User: The target is a wall-associated receptor kinase galacturonan-binding domain-containing protein from Pentapetalae, possibly just one domain: MGGIPVHTVLIANTCVNGCVISNIHVACGKFSSVLLIDPTKFKRLEYNDCLVNGGRPLANGAVISFKYVNSFRYDLSVSKVVCD

The starting nanobody, numbered sequentially, is: QVQLVESGGGLVQPGGSLRLSCAASGFTISDYNMGWYRQAPGKQRELVARFRKDGRTKYADSVKGRFTISGDNAKNTVYLQMNSLKPEDTAVYYCNADTGRYVNIDGDYLYWGQGTQVTVSS

Computed backbone of the complex, before any changes:
Amino acid sequence: MGGIPVHTVLIANTCVNGCVISNIHVACGKFSSVLLIDPTKFKRLEYNDCLVNGGRPLANGAVISFKYVNSFRYDLSVSKVVCD
Amino acid sequence: QVQLVESGGGLVQPGGSLRLSCAASGFTISDYNMGWYRQAPGKQRELVARFRKDGRTKYADSVKGRFTISGDNAKNTVYLQMNSLKPEDTAVYYCNADTGRYVNIDGDYLYWGQGTQVTVSS
């Protein structure tokens, strides 16, 4: 993307009990992307707090994916989930 | 370093069979939950079959009775036997390993292979 790297992120619900996972938050630092990410998939709420899937449930076995554009590769980690 | 290498994909007629293999290196498959996912163009990647480290299996409803996941610890390899293939099964198939966490992000607790193409058409 104009010489700036594109990074692909995959987030999967691998719960073995078949549960649905909702309210997924990710520790994302000062996350930013040169190109807008679909905010229904991934958006920064504030410093080091990004929301996945708008907080909506991610069915068991489902994968959500998005791409971001930044010279920096963020080390993303799950910080909050609700398991039903 | 962890590596998953899929093989066995190809072109097959409806009603045919294929066996996919996923050779693992850098870890022991019995320590992980292993799985197969698939992704058709323009669609999200979806779970096909999962083989838990405790030996239990899970299948997507669309493949139950047709696909069988199995593991061979001696060869450190996971298989997907696909029978009665349909055009709807056309996709890139990915091997996966995870540690049993509720949610995994690529690169931390979720590892993927490069994928192998399966095409079912007459």
């Amino acid at each position: 993307m104009g010489g700036i790297p594109v990074h692909t992120v995959l987030i999967a619900n691998t719960c073995v009990n078949g549960c649905v996972i909702s309210n997924i938050h990710v520790a994302c630092g000062k996350f930013s992307s040169v190109l807008l990410i679909d905010p229904t998939k991934f958006k920064r709420l504030e410093y080091n707090d990004c929301l996945v899937n708008g907080g909506r449930p991610l069915a068991n076995g489902a994968v959500i994916s998005f791409k971001y554009v930044n010279s920096f590769r963020y080390d993303l980690s799950v910080s909050k989930v609700v398991c039903d | 370093q962890v590596q998953l290498v899929e093989s066995g994909g190809g072109l097959v007629q409806p009603g045919g069979s294929l066996r996919l293999s996923c050779a693992a290196s850098g870890f022991t498959i019995s320590d992980y939950n292993m799985g197969w996912y698939r992704q058709a163009p323009g669609k999200q990647r979806e779970l096909v079959a999962r083989f838990r480290k405790d030996g239990r299996t899970k299948y997507a409803d669309s493949v139950k009775g047709r696909f069988t996941i199995s593991g061979d610890n001696a060869k450190n390899t996971v298989y997907l036997q696909m029978n009665s293939l349909k055009p709807e099964d056309t996709a890139v198939y990915y091997c996966n390993a995870d540690t049993g966490r509720y949610v995994n992000i690529d690169g931390d607790y979720l590892y993927w292979g490069q994928g192998t193409q399966v095409t079912v058409s007459s």

Where is the site?

Advisor: It spans target strands carrying L10, A12, V63 and V78, and loops carrying T14, V16, I21 and L76. The starting design has no reliable placement there. All structures and outcomes here are computed predictions, plausible but untested.

User: Any binding penalty from D to L at position 98, in CDR3?

Advisor: Yes, a predicted penalty. The replacement trades charge for a hydrophobic side chain, but neither design docks convincingly, so contacts cannot explain it.

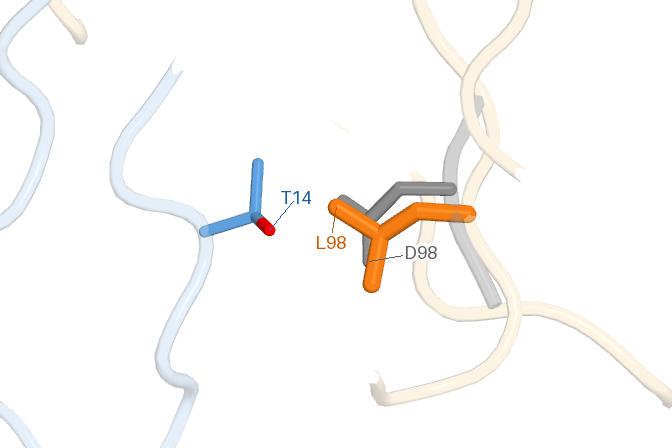
D to L at binder position 98 near target T14, with the old side chain gray, the new orange and target residues blue. Here and below, any dashes link polar atoms that lie close in one sampled model; the discussion ignores those that don't recur across predictions.

User: Is the variant with N to I at 104, D to S at 106 and D to G at 108 an improvement?

Advisor: No, it's a predicted step backward. CDR3 sheds polar and acidic groups and still finds no dependable pose.

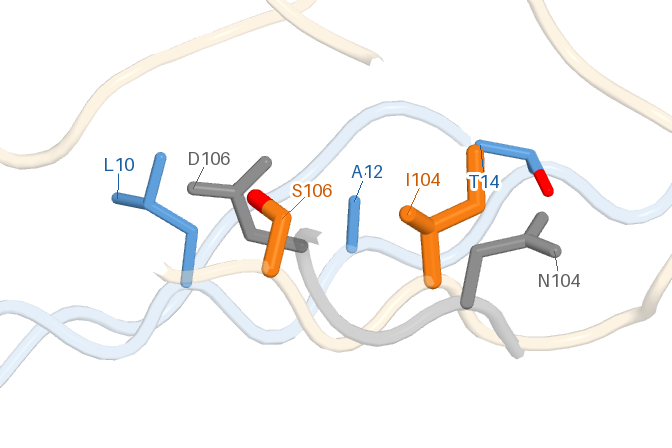
The replacements at 104 and 106, with target L10, A12 and T14.

User: Would Y to N at 102 with N to S at 104 tighten or loosen the grip?

Advisor: Tighten it, by prediction, and this becomes the working design. CDR3 now settles on the target. The backbone of N102 hydrogen-bonds to that of target T14 and C15, and the residue rests against C15 and I21. S104 pairs its backbone with target A12 and hydrogen-bonds to T14. Smaller side chains may let the backbones approach like neighboring strands, though neither replacement can be credited alone.

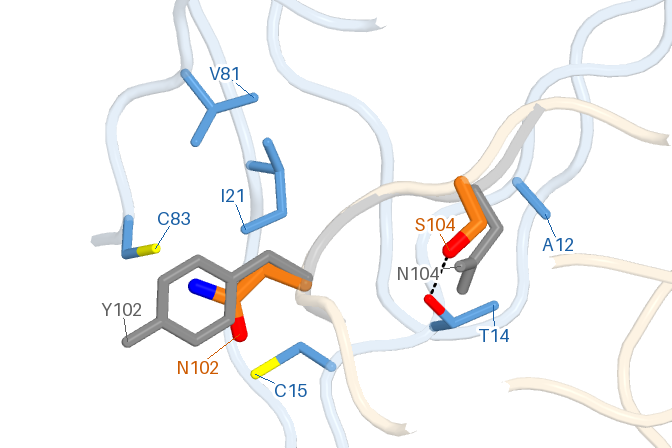
The replacements at 102 and 104, with target A12, T14, C15 and I21.

User: Any penalty from L to F at 110, in CDR3?

Advisor: Yes, a predicted penalty. L110 only grazes target L10, A12 and T14, and with the aromatic ring the pose becomes uncertain. Such light contacts don't reveal why.

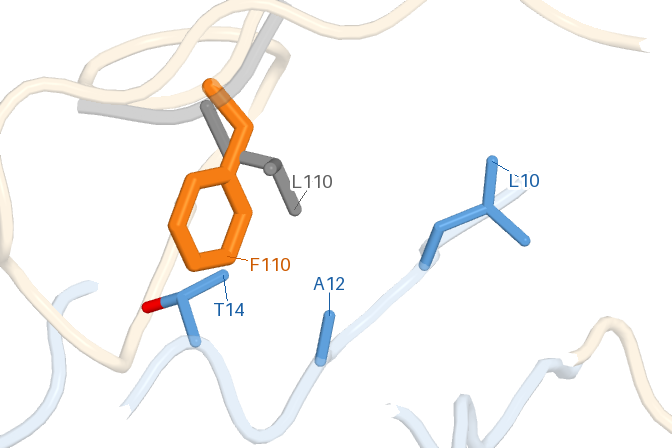
L to F at 110, overlaid on the earlier pose beside target L10, A12 and T14.

User: Is S to D at 104, together with L to F at 110, an improvement?

Advisor: No, it's expected to be a step backward, with no reliable pose. A carboxylate may suit target A12 and T14 less than serine's hydroxyl does, but F110 alone is already a setback in this design.

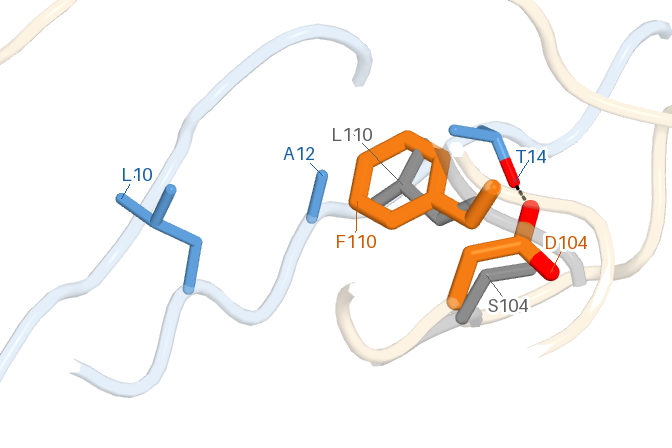
The replacements at 104 and 110, with target L10, A12 and T14.

User: Would I to T at 105 tighten or loosen the grip?

Advisor: Loosen it, in the model. CDR3's I105 nestles against target I11, L76, S77 and V78, while the variant has no clear placement. Threonine is smaller and polar, probably a poor match for this largely hydrophobic patch.

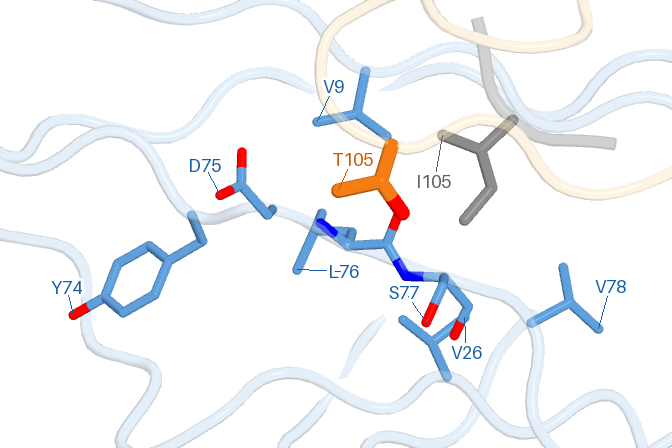
I to T at 105, overlaid on the earlier pose beside target L76, S77 and V78.

User: Any penalty from R to K at 52 with D to R at 98?

Advisor: Yes, a computed penalty, and docking becomes uncertain. R52, in CDR2, lies against target V16, and D98 against T14. The charge reversal at 98 is the more drastic change, but either could be responsible.

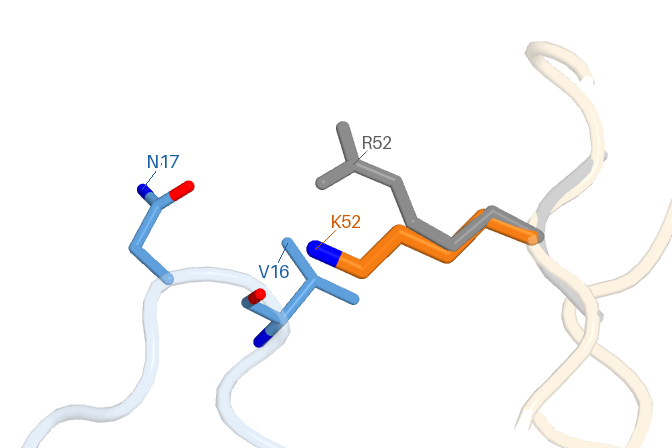
R to K at 52, overlaid on the earlier pose beside target V16 and N17.

User: Is R to F at 50 with D to G at 106 an improvement?

Advisor: No, it's a predicted step backward, without a convincing pose. CDR2's R50 only brushes target T14, C15 and V16, whereas D106 pairs backbones with L10 and leans on it. Glycine's flexibility might undermine that pairing, though the effects aren't separable.

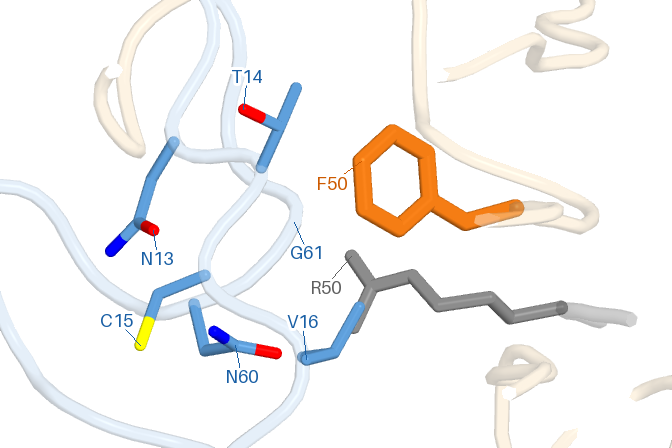
R to F at 50, with target T14, C15 and V16.

User: Would R to Q at 50 with N to M at 102 tighten or loosen the grip?

Advisor: Loosen it, the model suggests, and the pose is unresolved. Methionine can make the same backbone bonds as N102, so its longer side chain may fit poorly by target C15 and I21. Losing R50 could also matter.

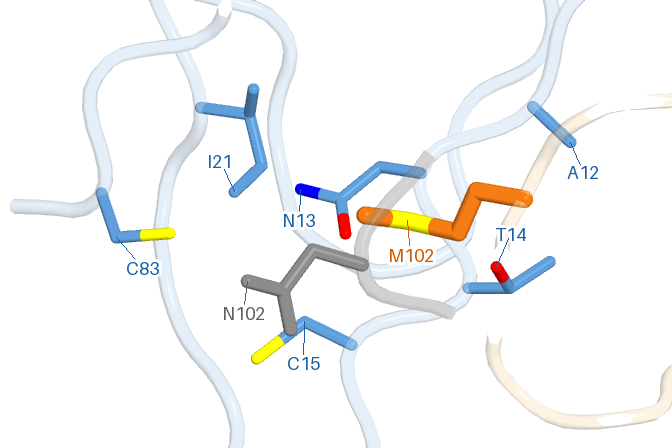
N to M at 102, overlaid on the earlier pose beside target T14, C15 and I21.

User: Any penalty from V to I at 103?

Advisor: Yes, a predicted penalty. CDR3's V103 sits against target I21, I24 and V81. One added carbon leaves no dependable pose, suggesting a snug hydrophobic pocket.

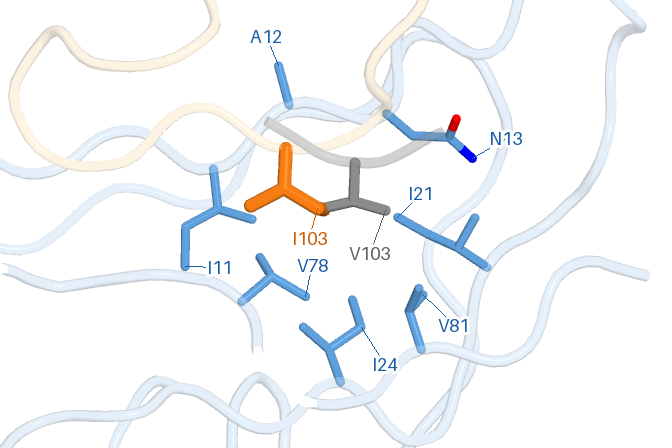
V to I at 103, with target I21, I24 and V81.

User: Is the variant with R to G at 50, R to L at 101 and S to Y at 104 an improvement?

Advisor: No, it's a computed step backward, with uncertain docking. In the working design, R50 skims the target's T14 loop, while CDR3's R101 and S104 hydrogen-bond to T14. Removing positive charge or adding bulk here could each be costly.

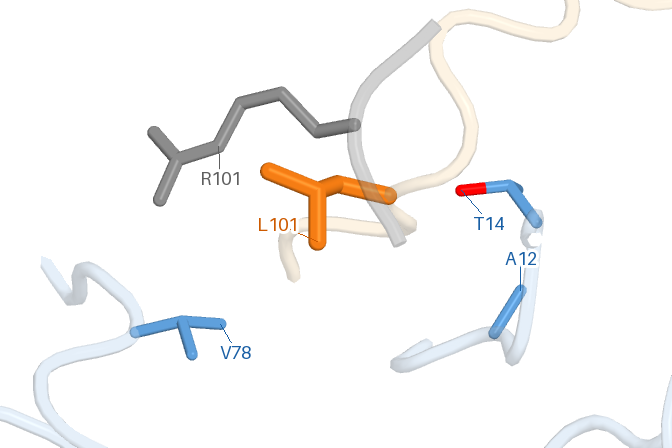
R to L at 101, overlaid on the earlier pose beside target A12, T14 and V78.

User: Would S to K at 104, D to S at 106 and L to T at 110 tighten or loosen the grip?

Advisor: Loosen it greatly, by prediction. No trustworthy pose remains. Positions 104 and 106 both pair with the target strand carrying L10 and A12, which may not accommodate a long lysine, though the blame could be shared.

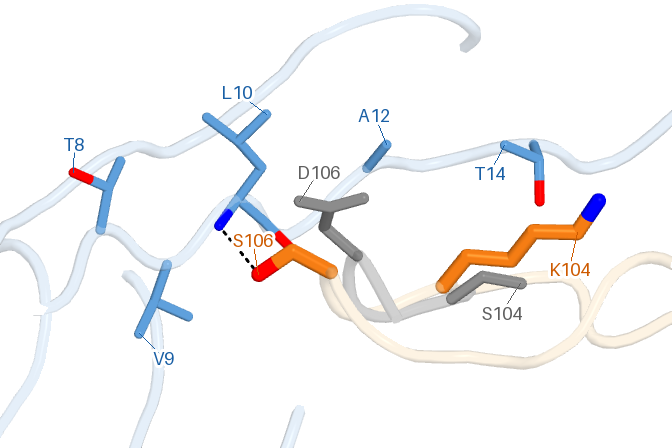
The replacements at 104 and 106, with target L10, A12 and T14.

User: Any penalty from S to L at 104 with D to E at 106?

Advisor: Yes, a large predicted penalty, again without a settled pose. Glutamate keeps the charge but adds length, and leucine has no hydroxyl to offer target T14. The pattern hints that 104 prefers serine, although it never changes alone.

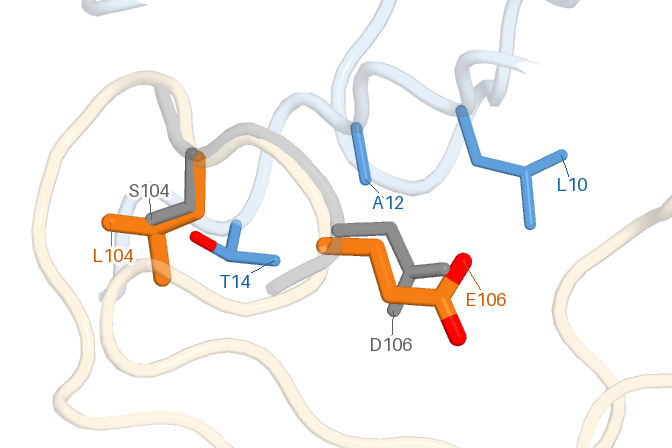
Leucine at 104 and glutamate at 106, with target L10, A12 and T14.

User: Is the variant with R to I at 52 an improvement?

Advisor: Yes, a predicted improvement, and it becomes the working design. Both residues contact target V16, but a branched hydrocarbon probably suits valine better than a flexible, charged side chain does. The gain comes despite framework L47 losing its backbone hydrogen bond with target G61.

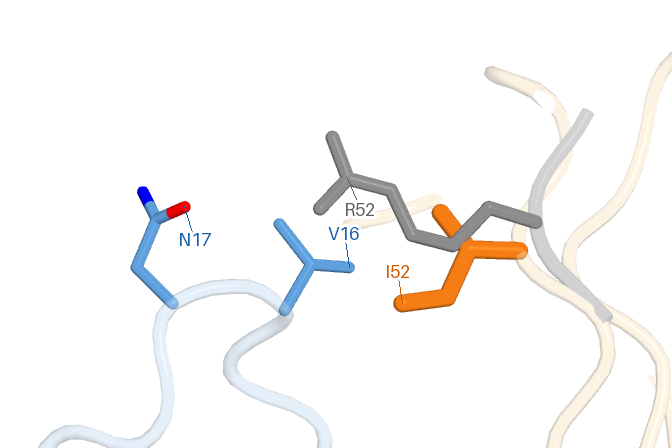
R to I at 52, with target V16 and N17.

User: Would R to K at 56, D to N at 108 and L to F at 110 tighten or loosen the grip?

Advisor: Tighten it, in the model, so all three carry forward. D108 only skims target L76, S77 and V78, whereas N108 hydrogen-bonds to the L76 backbone, plausibly because an amide can donate where a carboxylate cannot. F110 lies more firmly against A12 and T14 than leucine does. In CDR2, K56 gives up arginine's faint contact with V16 and N17. Since F110 alone hurts the earlier design, its value seems to depend on context.

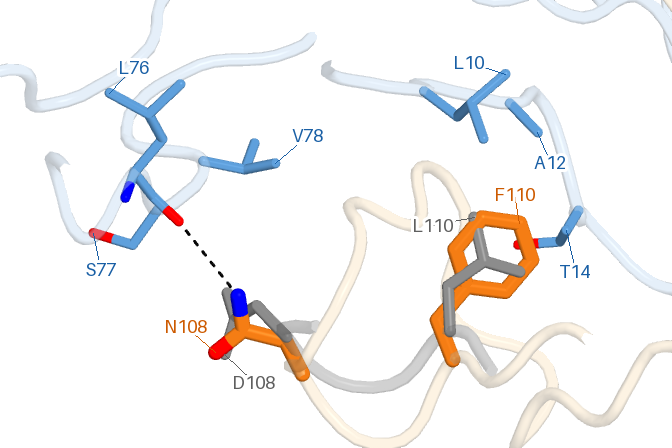
The replacements at 108 and 110, with target A12, T14 and L76.

User: Any penalty from N to D at 33, N to D at 108 and F to W at 110?

Advisor: Yes, a large computed penalty. Position 33, in CDR1, grazes target V16 either way, but D108 loses the bond to L76. W110 spreads onto L10 and I11, while binder R45, N102 and I105 lose contact with target V63, I21 and S77, respectively. The larger ring may shift the fit, though its effect isn't isolated.

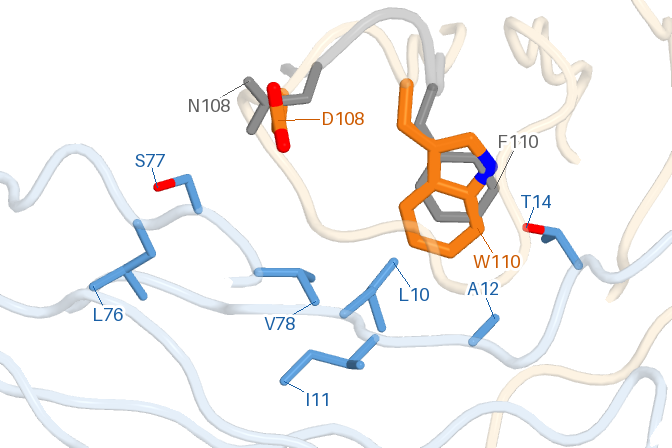
The replacements at 108 and 110, with target L10, I11, T14 and L76.

User: Is R to M at 101 an improvement?

Advisor: No, it's a large predicted step backward. The backbone hydrogen bond to target T14 survives, but binder R45, N102 and F110 lose contact with target L10, I21 and T14, respectively. Arginine may help hold CDR3 in shape.

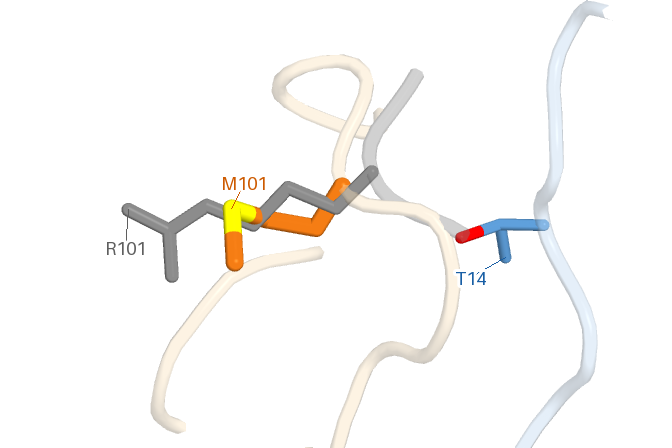
R to M at 101, with target T14.

User: Which design is best overall, and what does this target want?

Advisor: The best carries I52, K56, N102, S104, N108 and F110: QVQLVESGGGLVQPGGSLRLSCAASGFTISDYNMGWYRQAPGKQRELVARFIKDGKTKYADSVKGRFTISGDNAKNTVYLQMNSLKPEDTAVYYCNADTGRNVSIDGNYFYWGQGTQVTVSS

Its predicted binding is far better than the start's, with moderate confidence in the interface.

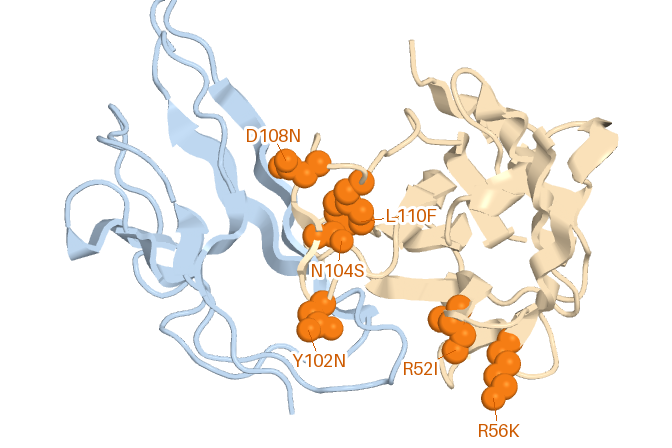
The final complex, target pale blue and binder pale orange, with changed side chains as orange spheres.

The predictions favor a CDR3 that pairs backbones with the target from L10 to C15, using compact polar residues: N102, S104 and D106. Between them, hydrophobic V103 fits against target I21 and I24, and I105 against I11 and V78. They also favor arginine at 101, an amide at 108 for target L76, hydrophobic I52 against V16 and, in this context, F110. In support, binder R50, K58 and Q44 hydrogen-bond to target T14, N60 and S65, respectively, while framework Y37, R45, L47 and W112 add packing.

They disfavor extra bulk at 103, a small polar residue at 105 and loss of arginine at 101. Less certainly, because those replacements come in combinations, they discourage larger residues at 102 and 104, acid at 108 and tryptophan at 110.